# Minibinder variants against a Thomasclavelia single-stranded DNA-binding protein

The target, a single-stranded DNA-binding protein from Thomasclavelia: MFNTNQLCGTIFDMKYGIKEKSNTPFLDFILKIKRDENDIYDLLDCSLYGKKAERFYKEAKDGDLVIVTGEYRSSRIIVGGTLQERYSHFLINKYKILRA

The starting minibinder, 81 residues long: EPSRRYFVEVEGRRYLATVRGNHLRVFSLETGKLVNKLSFIMSEDDNDELIDVFTRGNRVWLVWQDPKTKALSFFGMEKKQ

In silico complex, binder last:
């Protein structure tokens, strides 16, 4: 089995921080991917950690076009044995930031 | 480092795309002038090389190859309408 995916889109709502327990840099952003049919966009939650997150934050800005390689992650929130919410995010392993 | 060359046609106009490392330059074959250039800032562990550029439908496709495994990756970029 494998979970390796590649996506291409634009950066939106980029946020940088430091995890308190591990003192690890993290970066979250929304990857905006246009569907071809009717100008609808998919908005995917993306995350980076560690040195990559720090460097990405220094190199990229909202609106930049990026190609990302990573793993799809899914989490569930269960309250009282009932599924309340499902979260999905894309954990980035590698990236390419487009420059003109 | 040697550059790679690709011929592409967009809406009846012909272009030469040259790739050197992670830099792409596009020349009009009609005028000989540089009409576009692109580069990529790569994460340190991304060693992919851009090895092909072609058009299909309303997209320009970039083909990347991992030089160790030879694995290919395809990315379609929408042409401006």
């Amino acid at each position: 089995m494998f979970n390796t995916n590649q996506l291409c889109g634009t950066i939106f709502d980029m946020k940088y921080g430091i995890k308190e327990k591990s003192n690890t840099p993290f970066l979250d952003f929304i990857l905006k991917i246009k569907r071809d049919e009717n100008d609808i966009y998919d908005l995917l939650d993306c995350s980076l950690y560690g040195k990559k997150a720090e460097r990405f934050y220094k190199e990229a800005k909202d609106g930049d076009l990026v190609i990302v390689t990573g793993e799809y992650r899914s989490s569930r929130i269960i309250v009282g044995g009932t599924l309340q919410e499902r979260y999905s995010h894309f954990l980035i392993n590698k990236y390419k930031i487009l420059r003109a | 480092e040697p550059s790679r060359r690709y011929f592409v046609e967009v809406e009846g106009r012909r272009y030469l795309a040259t790739v050197r490392g992670n830099h792409l330059r596009v020349f009009s074959l009609e005028t000989g002038k540089l009409v576009n250039k692109l580069s990529f800032i790569m994460s340190e562990d991304d060693n992919d090389e851009l090895i092909d550029v072609f058009t299909r439908g309303n997209r320009v496709w970039l083909v990347w190859q991992d030089p160790k495994t030879k694995a290919l990756s395809f990315f379609g970029m929408e042409k401006k309408q």

The binder's strand 4 and the following loop pair with the target's backbone at Tyr95, Ile97 and Arg99. Acidic residues in that loop face the target's Lys52, Arg55, Lys94 and Lys96, while binder strand 7 lies against target Gln6 and Ile67. All structures and binding effects here are computed predictions, not experimental results.

Every change is in the binder, and each mutant is built on and compared with the reference, the best design so far.

## p.Ile41Leu + p.Asp45Tyr

Ile41, in strand 4, pairs with target Ile97 and touches Glu59 and Arg99. In the loop, Asp45 forms a salt bridge with target Lys52 and contacts Lys94. The mutant ranks lower. Leu41 keeps the backbone pairing, but Tyr45 finds no steady partner, so the lost charge pair is a plausible cause.

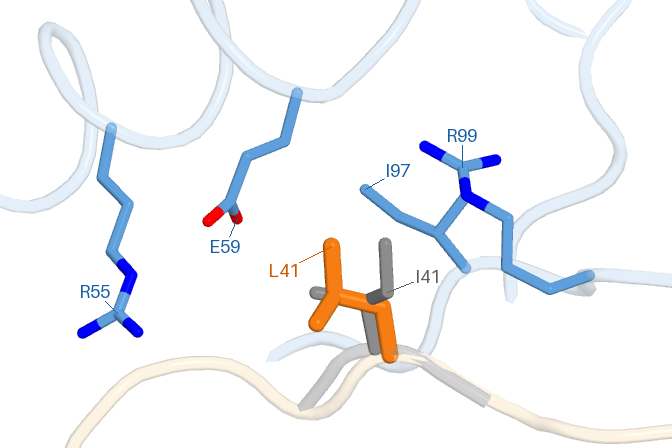
The p.Ile41Leu change, old side chain gray and new orange, with target Arg55, Glu59, Ile97 and Arg99 in blue. The close-ups each come from a single predicted structure, whose polar contacts are dashed; the text counts only contacts that most of the models share.

## p.Asp48Thr + p.Phe75Leu

Loop residue Asp48 makes a salt bridge to target Lys96, and Phe75, in strand 7, rests on target Gln6 and Ile67. Computed binding holds about level, and the reference stays. Thr48 hydrogen-bonds to Lys96 and Leu75 still reaches Ile67, which may be adequate substitutes.

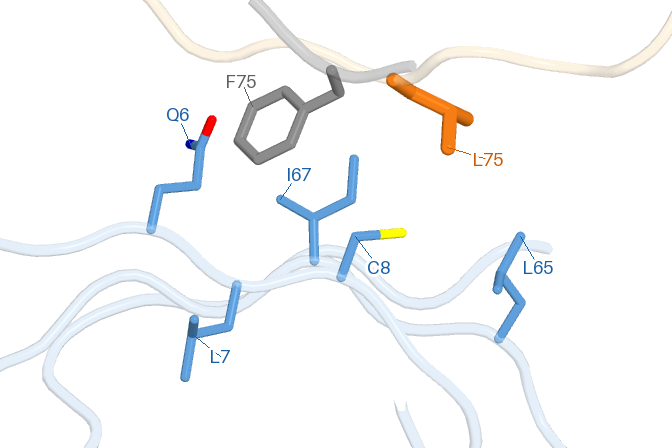
The p.Phe75Leu change beside target Gln6, Cys8, Leu65 and Ile67.

## p.Ser73Thr + p.Phe75Tyr

In strand 7, Ser73 hydrogen-bonds to target Gln6, next to Phe75 on Gln6 and Ile67. This mutant ranks higher and becomes the reference. Thr73 keeps the bond and adds packing against Gln6, while Tyr75 covers target Cys8, Leu65 and Ile67. Fuller coverage of this largely nonpolar surface probably helps, though neither change can be credited alone.

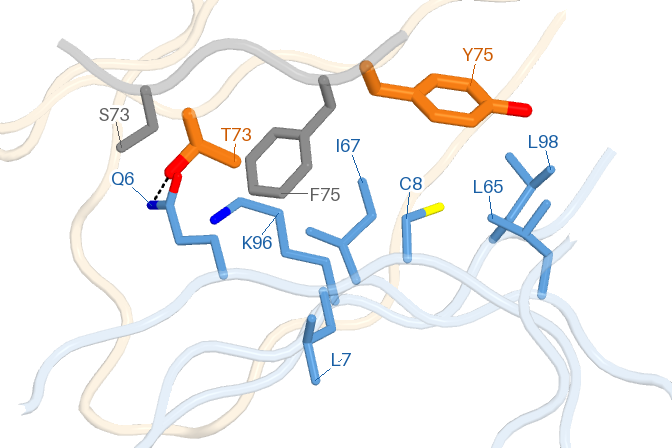
The p.Ser73Thr + p.Phe75Tyr changes with target Gln6, Cys8, Leu65, Ile67 and Leu98.

## p.Val10Ser

Val10, in strand 1, has no steady contact with the target. The ranking is essentially unchanged, and valine stays. Ser10 makes no contact either, and the small shifts elsewhere in the interface seem to matter little.

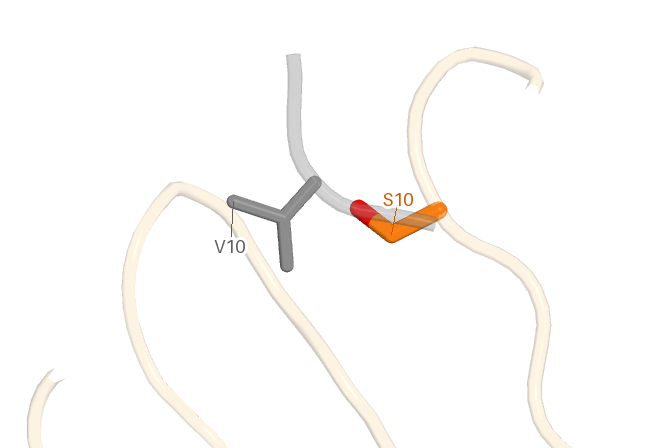
The p.Val10Ser change, with no target residue near enough to draw.

## p.Met42Ser + p.Ser43Asp

Met42 ends strand 4 against target Lys96, and Ser43 begins the loop, hydrogen-bonded to the backbone of target Tyr95. Together the changes are predicted to destabilize the complex. Asp43 gains a salt bridge to target Lys52 and keeps the backbone pairing, but loses serine's additional bond to Tyr95. Ser42 only grazes the target. These losses may outweigh the new charge pair.

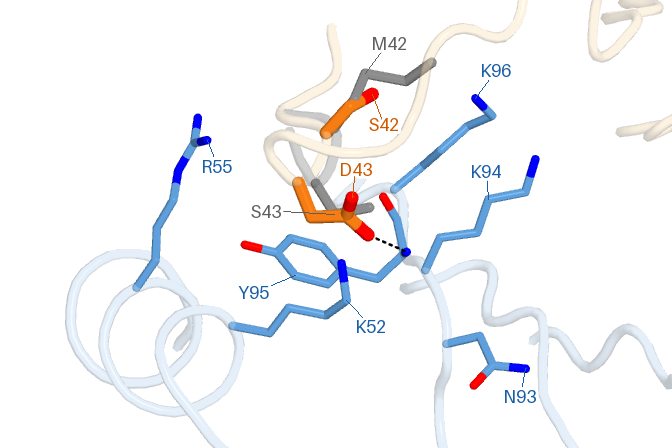
The p.Met42Ser + p.Ser43Asp changes among target Lys52, Arg55, Lys94, Tyr95 and Lys96.

## p.Asp48Glu + p.Thr73Trp

Asp48 packs and pairs its charge with target Lys96, while Thr73 touches and hydrogen-bonds to target Gln6. Computed binding goes down. Glu48 retains only the salt bridge and Trp73 only the packing, and binder Trp64 and Asp66 lose contacts with target Ile67 and Lys94, respectively. The larger side chains may disturb their neighbors' fit.

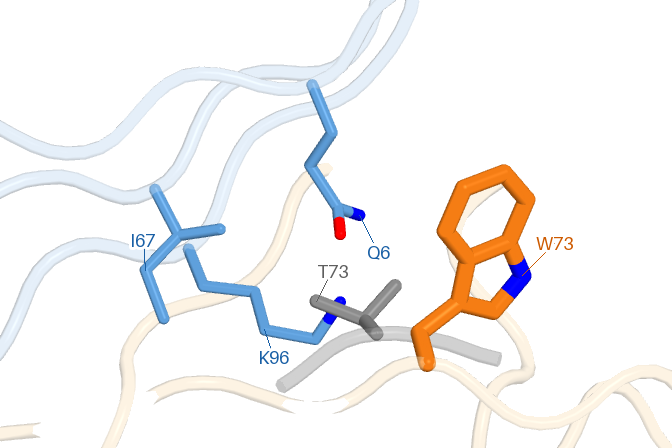
The p.Thr73Trp change near target Gln6, Ile67 and Lys96.

## p.Ser3Leu + p.Lys79Leu

Ser3 and Lys79 sit in loops near the binder's ends, without steady target contacts. The pair is predicted to stabilize the complex, and both changes carry forward. Neither leucine engages the target, so direct contacts do not explain the gain. Elsewhere, binder Lys37, Asp48 and Tyr75 pick up target Ala100, Lys94 and Leu98, respectively, while strand 4 sheds some other contacts.

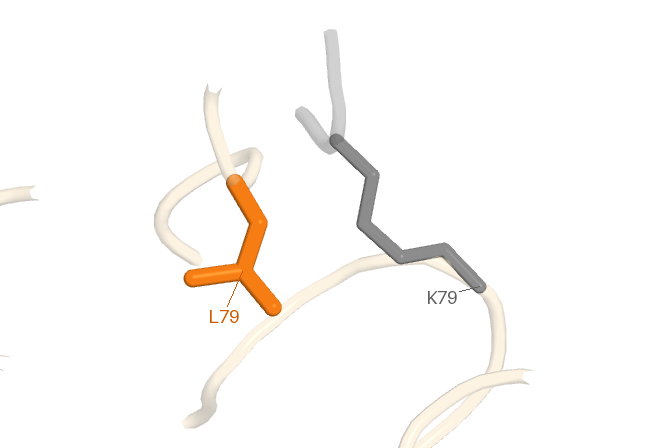
The p.Lys79Leu change, with no target residue within drawing range.

## p.Phe40Gly + p.Tyr75Thr

Phe40, in strand 4, lies on target Leu98, and Tyr75 spans target Cys8, Leu65, Ile67 and Leu98. The mutant ranks far lower and cannot be placed reliably on the target. Removing both rings probably strips away much of the hydrophobic contact, and glycine may also loosen the pairing strand.

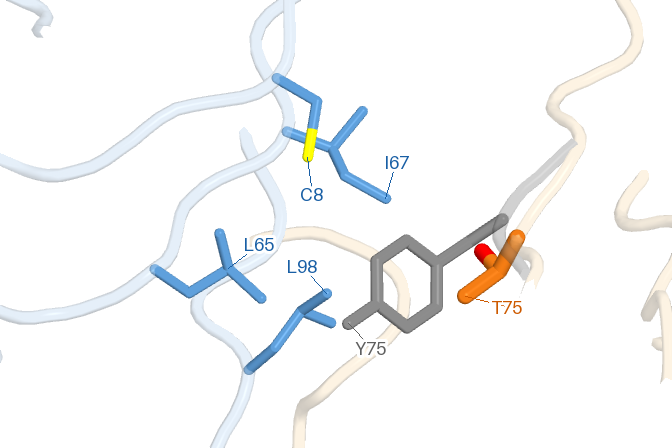
The p.Tyr75Thr change, laid onto the reference's pose, with target Cys8, Leu65, Ile67 and Leu98.

## p.Phe40Trp

Here Phe40, which leans on target Leu98, changes alone. Computed binding goes up, and Trp40 joins the reference. The new ring only brushes target Ile97 and Leu98, so the contacts leave the gain unexplained. Better support for the binder's own strand is one possibility.

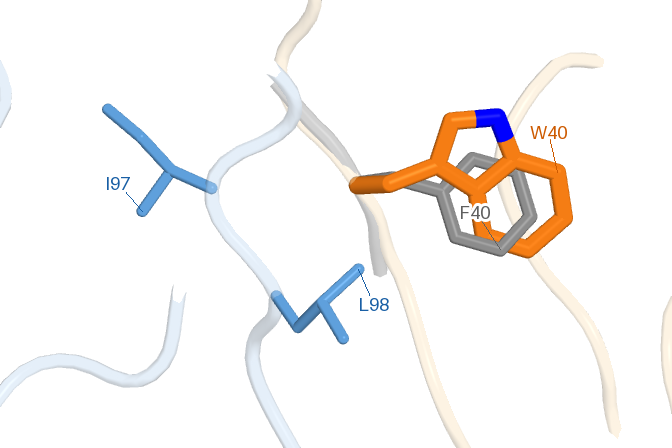
The p.Phe40Trp change next to target Ile97 and Leu98.

## p.Ile41Val + p.Asp46Ala

Ile41 pairs with the backbone of target Ile97. Loop residue Asp46 touches target Lys94 and forms a salt bridge with Lys96. Computed binding drops sharply. Val41 preserves the pairing, whereas Ala46 loses the bridge and hardly reaches Lys94. The missing carboxylate is the likelier cause, although the smaller valine may contribute.

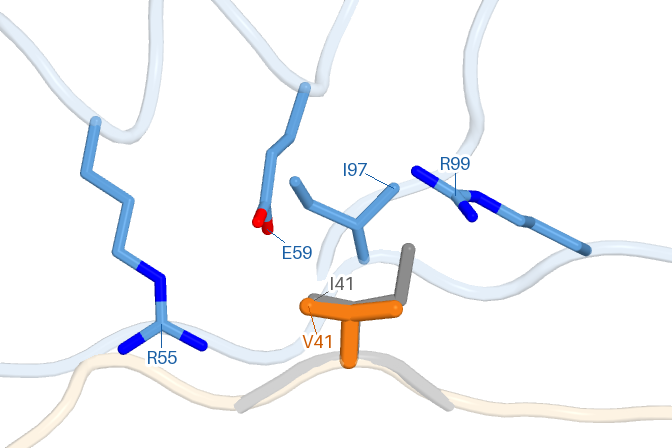
The p.Ile41Val change with target Arg55, Glu59, Ile97 and Arg99.

## p.Ser39Glu + p.Tyr75Phe

Ser39, in strand 4, bonds through its backbone to target Arg99, and Tyr75 covers the nonpolar patch. The mutant ranks about level and is not kept. Glu39 holds the backbone bond, and Phe75 touches the same residues as tyrosine, suggesting that the hydroxyl is dispensable.

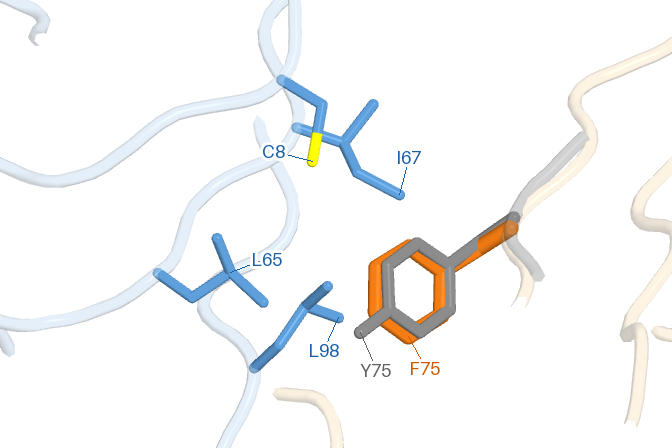
The p.Tyr75Phe change against target Cys8, Leu65, Ile67 and Leu98.

## p.Glu9Thr + p.Asp46Asn

Glu9, in strand 1, has no steady target partner, while Asp46 engages target Lys94 and Lys96. These changes are predicted to destabilize the complex. Thr9 makes no contact. Asn46 still touches Lys94 and gains a hydrogen bond to the backbone of target Tyr95, but lacks the Lys96 salt bridge. Since asparagine is close to aspartate in size, this points toward charge.

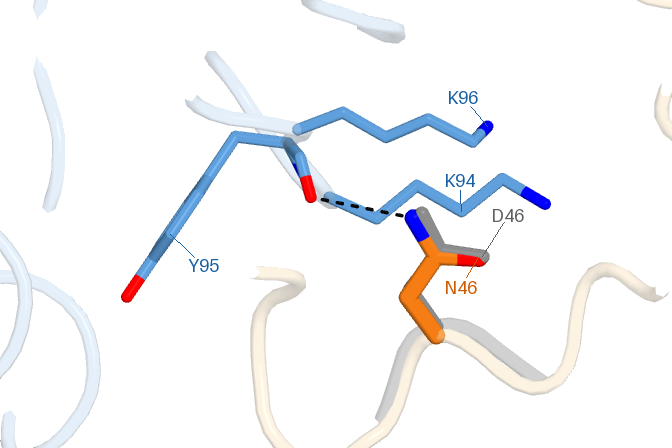
The p.Asp46Asn change beside target Lys94, Tyr95 and Lys96.

## p.Asp46Leu + p.Leu72Lys

Asp46, with its salt bridge to target Lys96, now changes together with Leu72, a strand 7 residue that skims target Gln6. The result ranks far lower. Leu46 lies against target Lys94 and Lys96 without balancing their charge, and binder Asp48 and Asp66 lose their bridges to Lys94. Lys72 has no steady contact. Packing seems a poor replacement for the acidic network, though position 72 may share the cost.

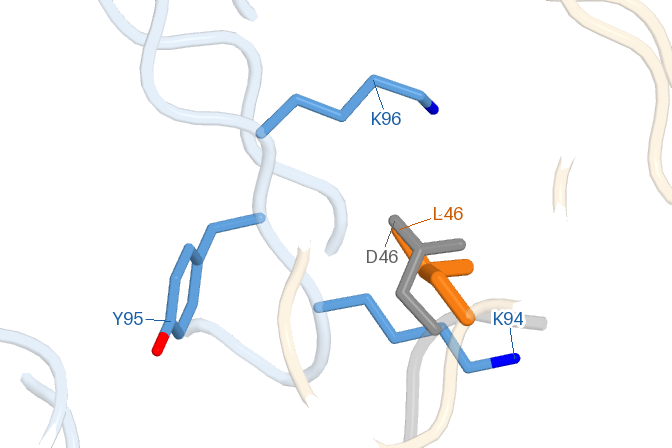
The p.Asp46Leu change with target Lys94, Tyr95 and Lys96.

## p.Glu44Asp

In the reference, loop residue Glu44 makes only glancing contact with target Arg55. Computed binding scarcely moves, so glutamate stays. Asp44 does form a salt bridge with Arg55, but the cost of shedding water may cancel its benefit.

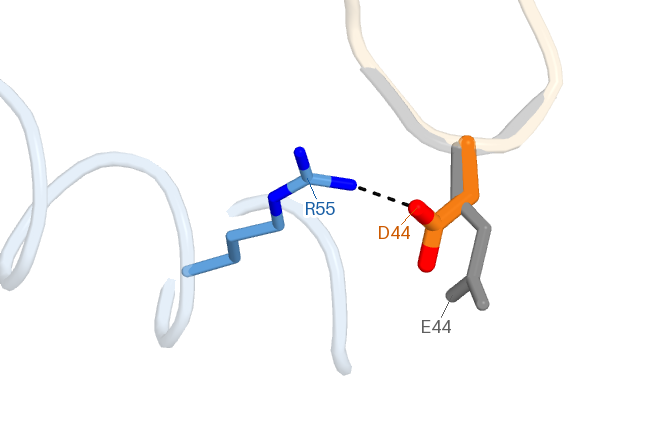
The p.Glu44Asp change near target Arg55.

## p.Leu38Gly

Leu38, in strand 4, lightly touches target Leu98, Arg99 and Ala100. This single change is predicted to destabilize the complex severely, and no dependable bound arrangement emerges. Such light contacts hardly account for the loss. More likely, leucine helps hold the strand in shape for pairing, which flexible glycine does poorly.

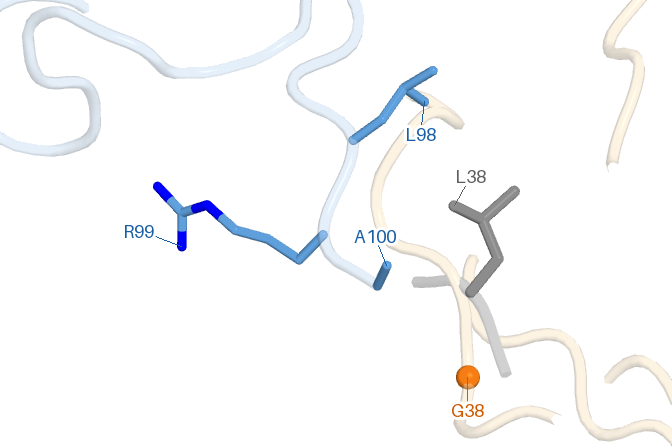
The p.Leu38Gly change, overlaid on the reference's pose, with target Leu98, Arg99 and Ala100.

## p.Ile41Ala + p.Tyr75Arg

Ile41 supplies backbone pairing to target Ile97, and Tyr75 sits on target Cys8, Leu65, Ile67 and Leu98. Computed binding goes down steeply. Ala41 and Arg75 keep those partners, although binder Ser43 and Trp64 lose packing on target Lys52 and Ile67, respectively. Arginine puts a charge on a nonpolar patch, and alanine favors strands less than isoleucine does; either could be costly.

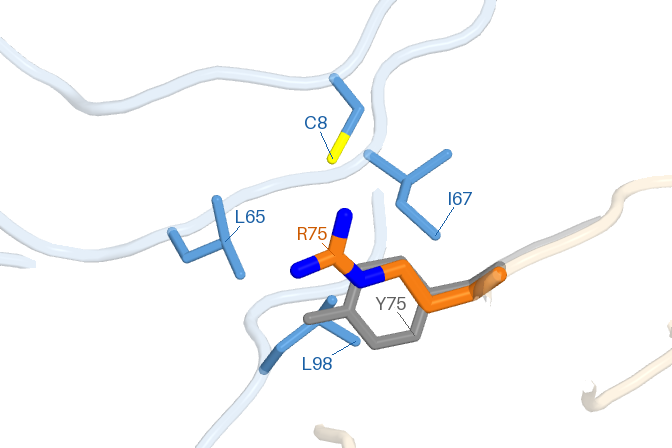
The p.Tyr75Arg change over target Cys8, Leu65, Ile67 and Leu98.

## p.Ser39Tyr + p.Asp48Gln

Ser39 pairs with target Arg99, and Asp48 bridges target Lys94 and Lys96. The mutant ranks alongside the reference, which is retained. Tyr39 adds packing on Arg99, while Gln48 trades the salt bridges for a hydrogen bond to Lys96. The effects could offset each other, but the earlier threonine also suggests that position 48 can do without a charge.

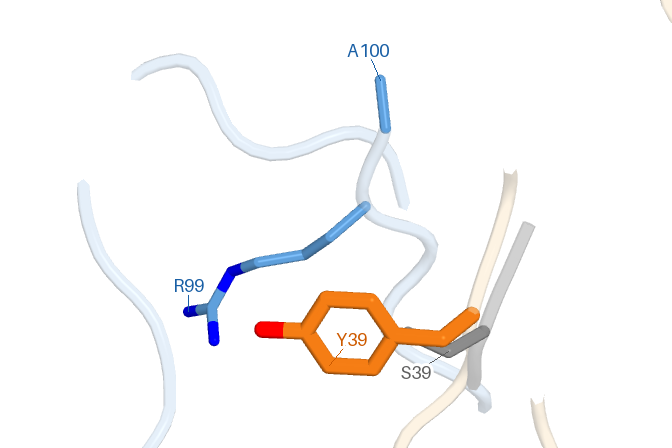
The p.Ser39Tyr change beside target Arg99 and Ala100.

## p.Lys37Tyr + p.Ile41Leu

Along strand 4, Lys37 touches target Ala100 and Ile41 pairs with target Ile97. Predicted stability is about the same, and neither change is kept. Both contacts persist, and Leu41 adds packing on target Glu59 and Ile97. Leucine thus appears tolerated, which strengthens the suspicion that p.Asp45Tyr caused the first mutant's decline.

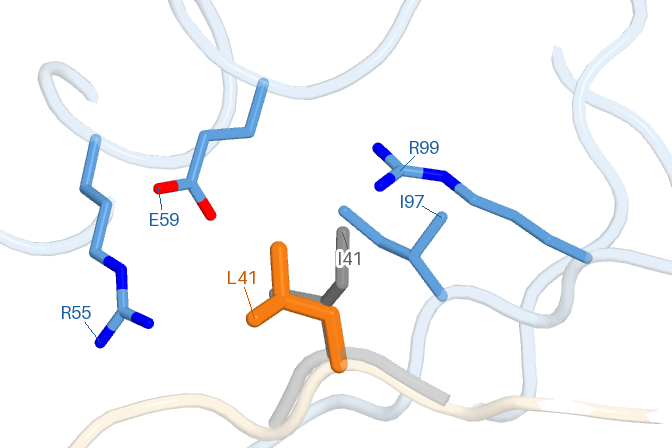
The p.Ile41Leu change among target Arg55, Glu59, Ile97 and Arg99.

## p.Trp64Glu + p.Leu72His

Trp64, in strand 6, rests against target Ile67 and Lys96, while Leu72 just reaches target Gln6. This mutant ranks much lower. Glu64 forms a salt bridge with Lys96 but gives up the ring's packing, and His72 has no steady contact. Binder Thr73 and Tyr75 also lose target Ile67 and Cys8, respectively. Tryptophan may organize this hydrophobic cluster, although its effect is not isolated.

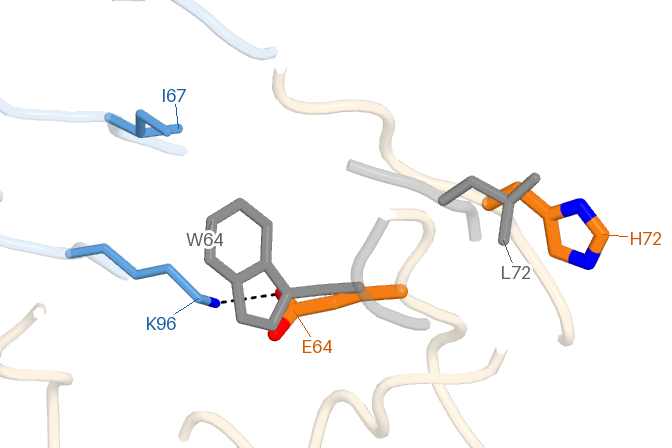
The p.Trp64Glu + p.Leu72His changes with target Ile67 and Lys96.

## p.Ser3Leu + p.Phe40Trp + p.Ser73Thr + p.Phe75Tyr + p.Lys79Leu

The best design overall is the reference established by p.Phe40Trp. It ranks far higher than the start, and its interface is predicted with confidence.

Its sequence: EPLRRYFVEVEGRRYLATVRGNHLRVFSLETGKLVNKLSWIMSEDDNDELIDVFTRGNRVWLVWQDPKTKALTFYGMELKQ

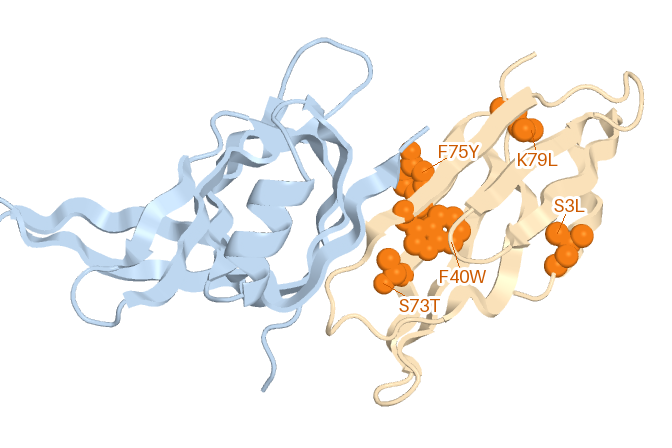
The whole final complex, target pale blue and binder pale orange, with side chains that differ from the start as orange spheres.

## What this target wants from a binder

The predictions favor a well-supported strand and loop, with binder positions 39, 41 and 43 pairing with target Arg99, Ile97 and Tyr95. Position 39 accepts varied side chains. The preferred residues nearby are leucine at 38, tryptophan at 40, isoleucine or leucine at 41, and Met42 together with Ser43.

Opposite the target's lysines, they favor aspartate at binder position 46 and probably at 45. Position 48 tolerates neutral polar residues, and 44 takes either acid. Over target Cys8, Leu65, Ile67 and Leu98, the favored arrangement is tyrosine or phenylalanine at binder position 75, flanked by Trp64 and by Thr73, which hydrogen-bonds to target Gln6.

The predictions argue most directly against glycine at binder position 38. From paired changes, they also disfavor glycine at 40, smaller residues at 41, loss of the charge at 46, glutamate at 64, tryptophan at 73, and threonine or arginine at 75. Both mutants that replace Leu72 rank far lower, so it is prudent to keep it. New salt bridges at 43 and 64 appear in mutants with lower computed binding, which cautions against trading existing packing or hydrogen bonds for a charge pair.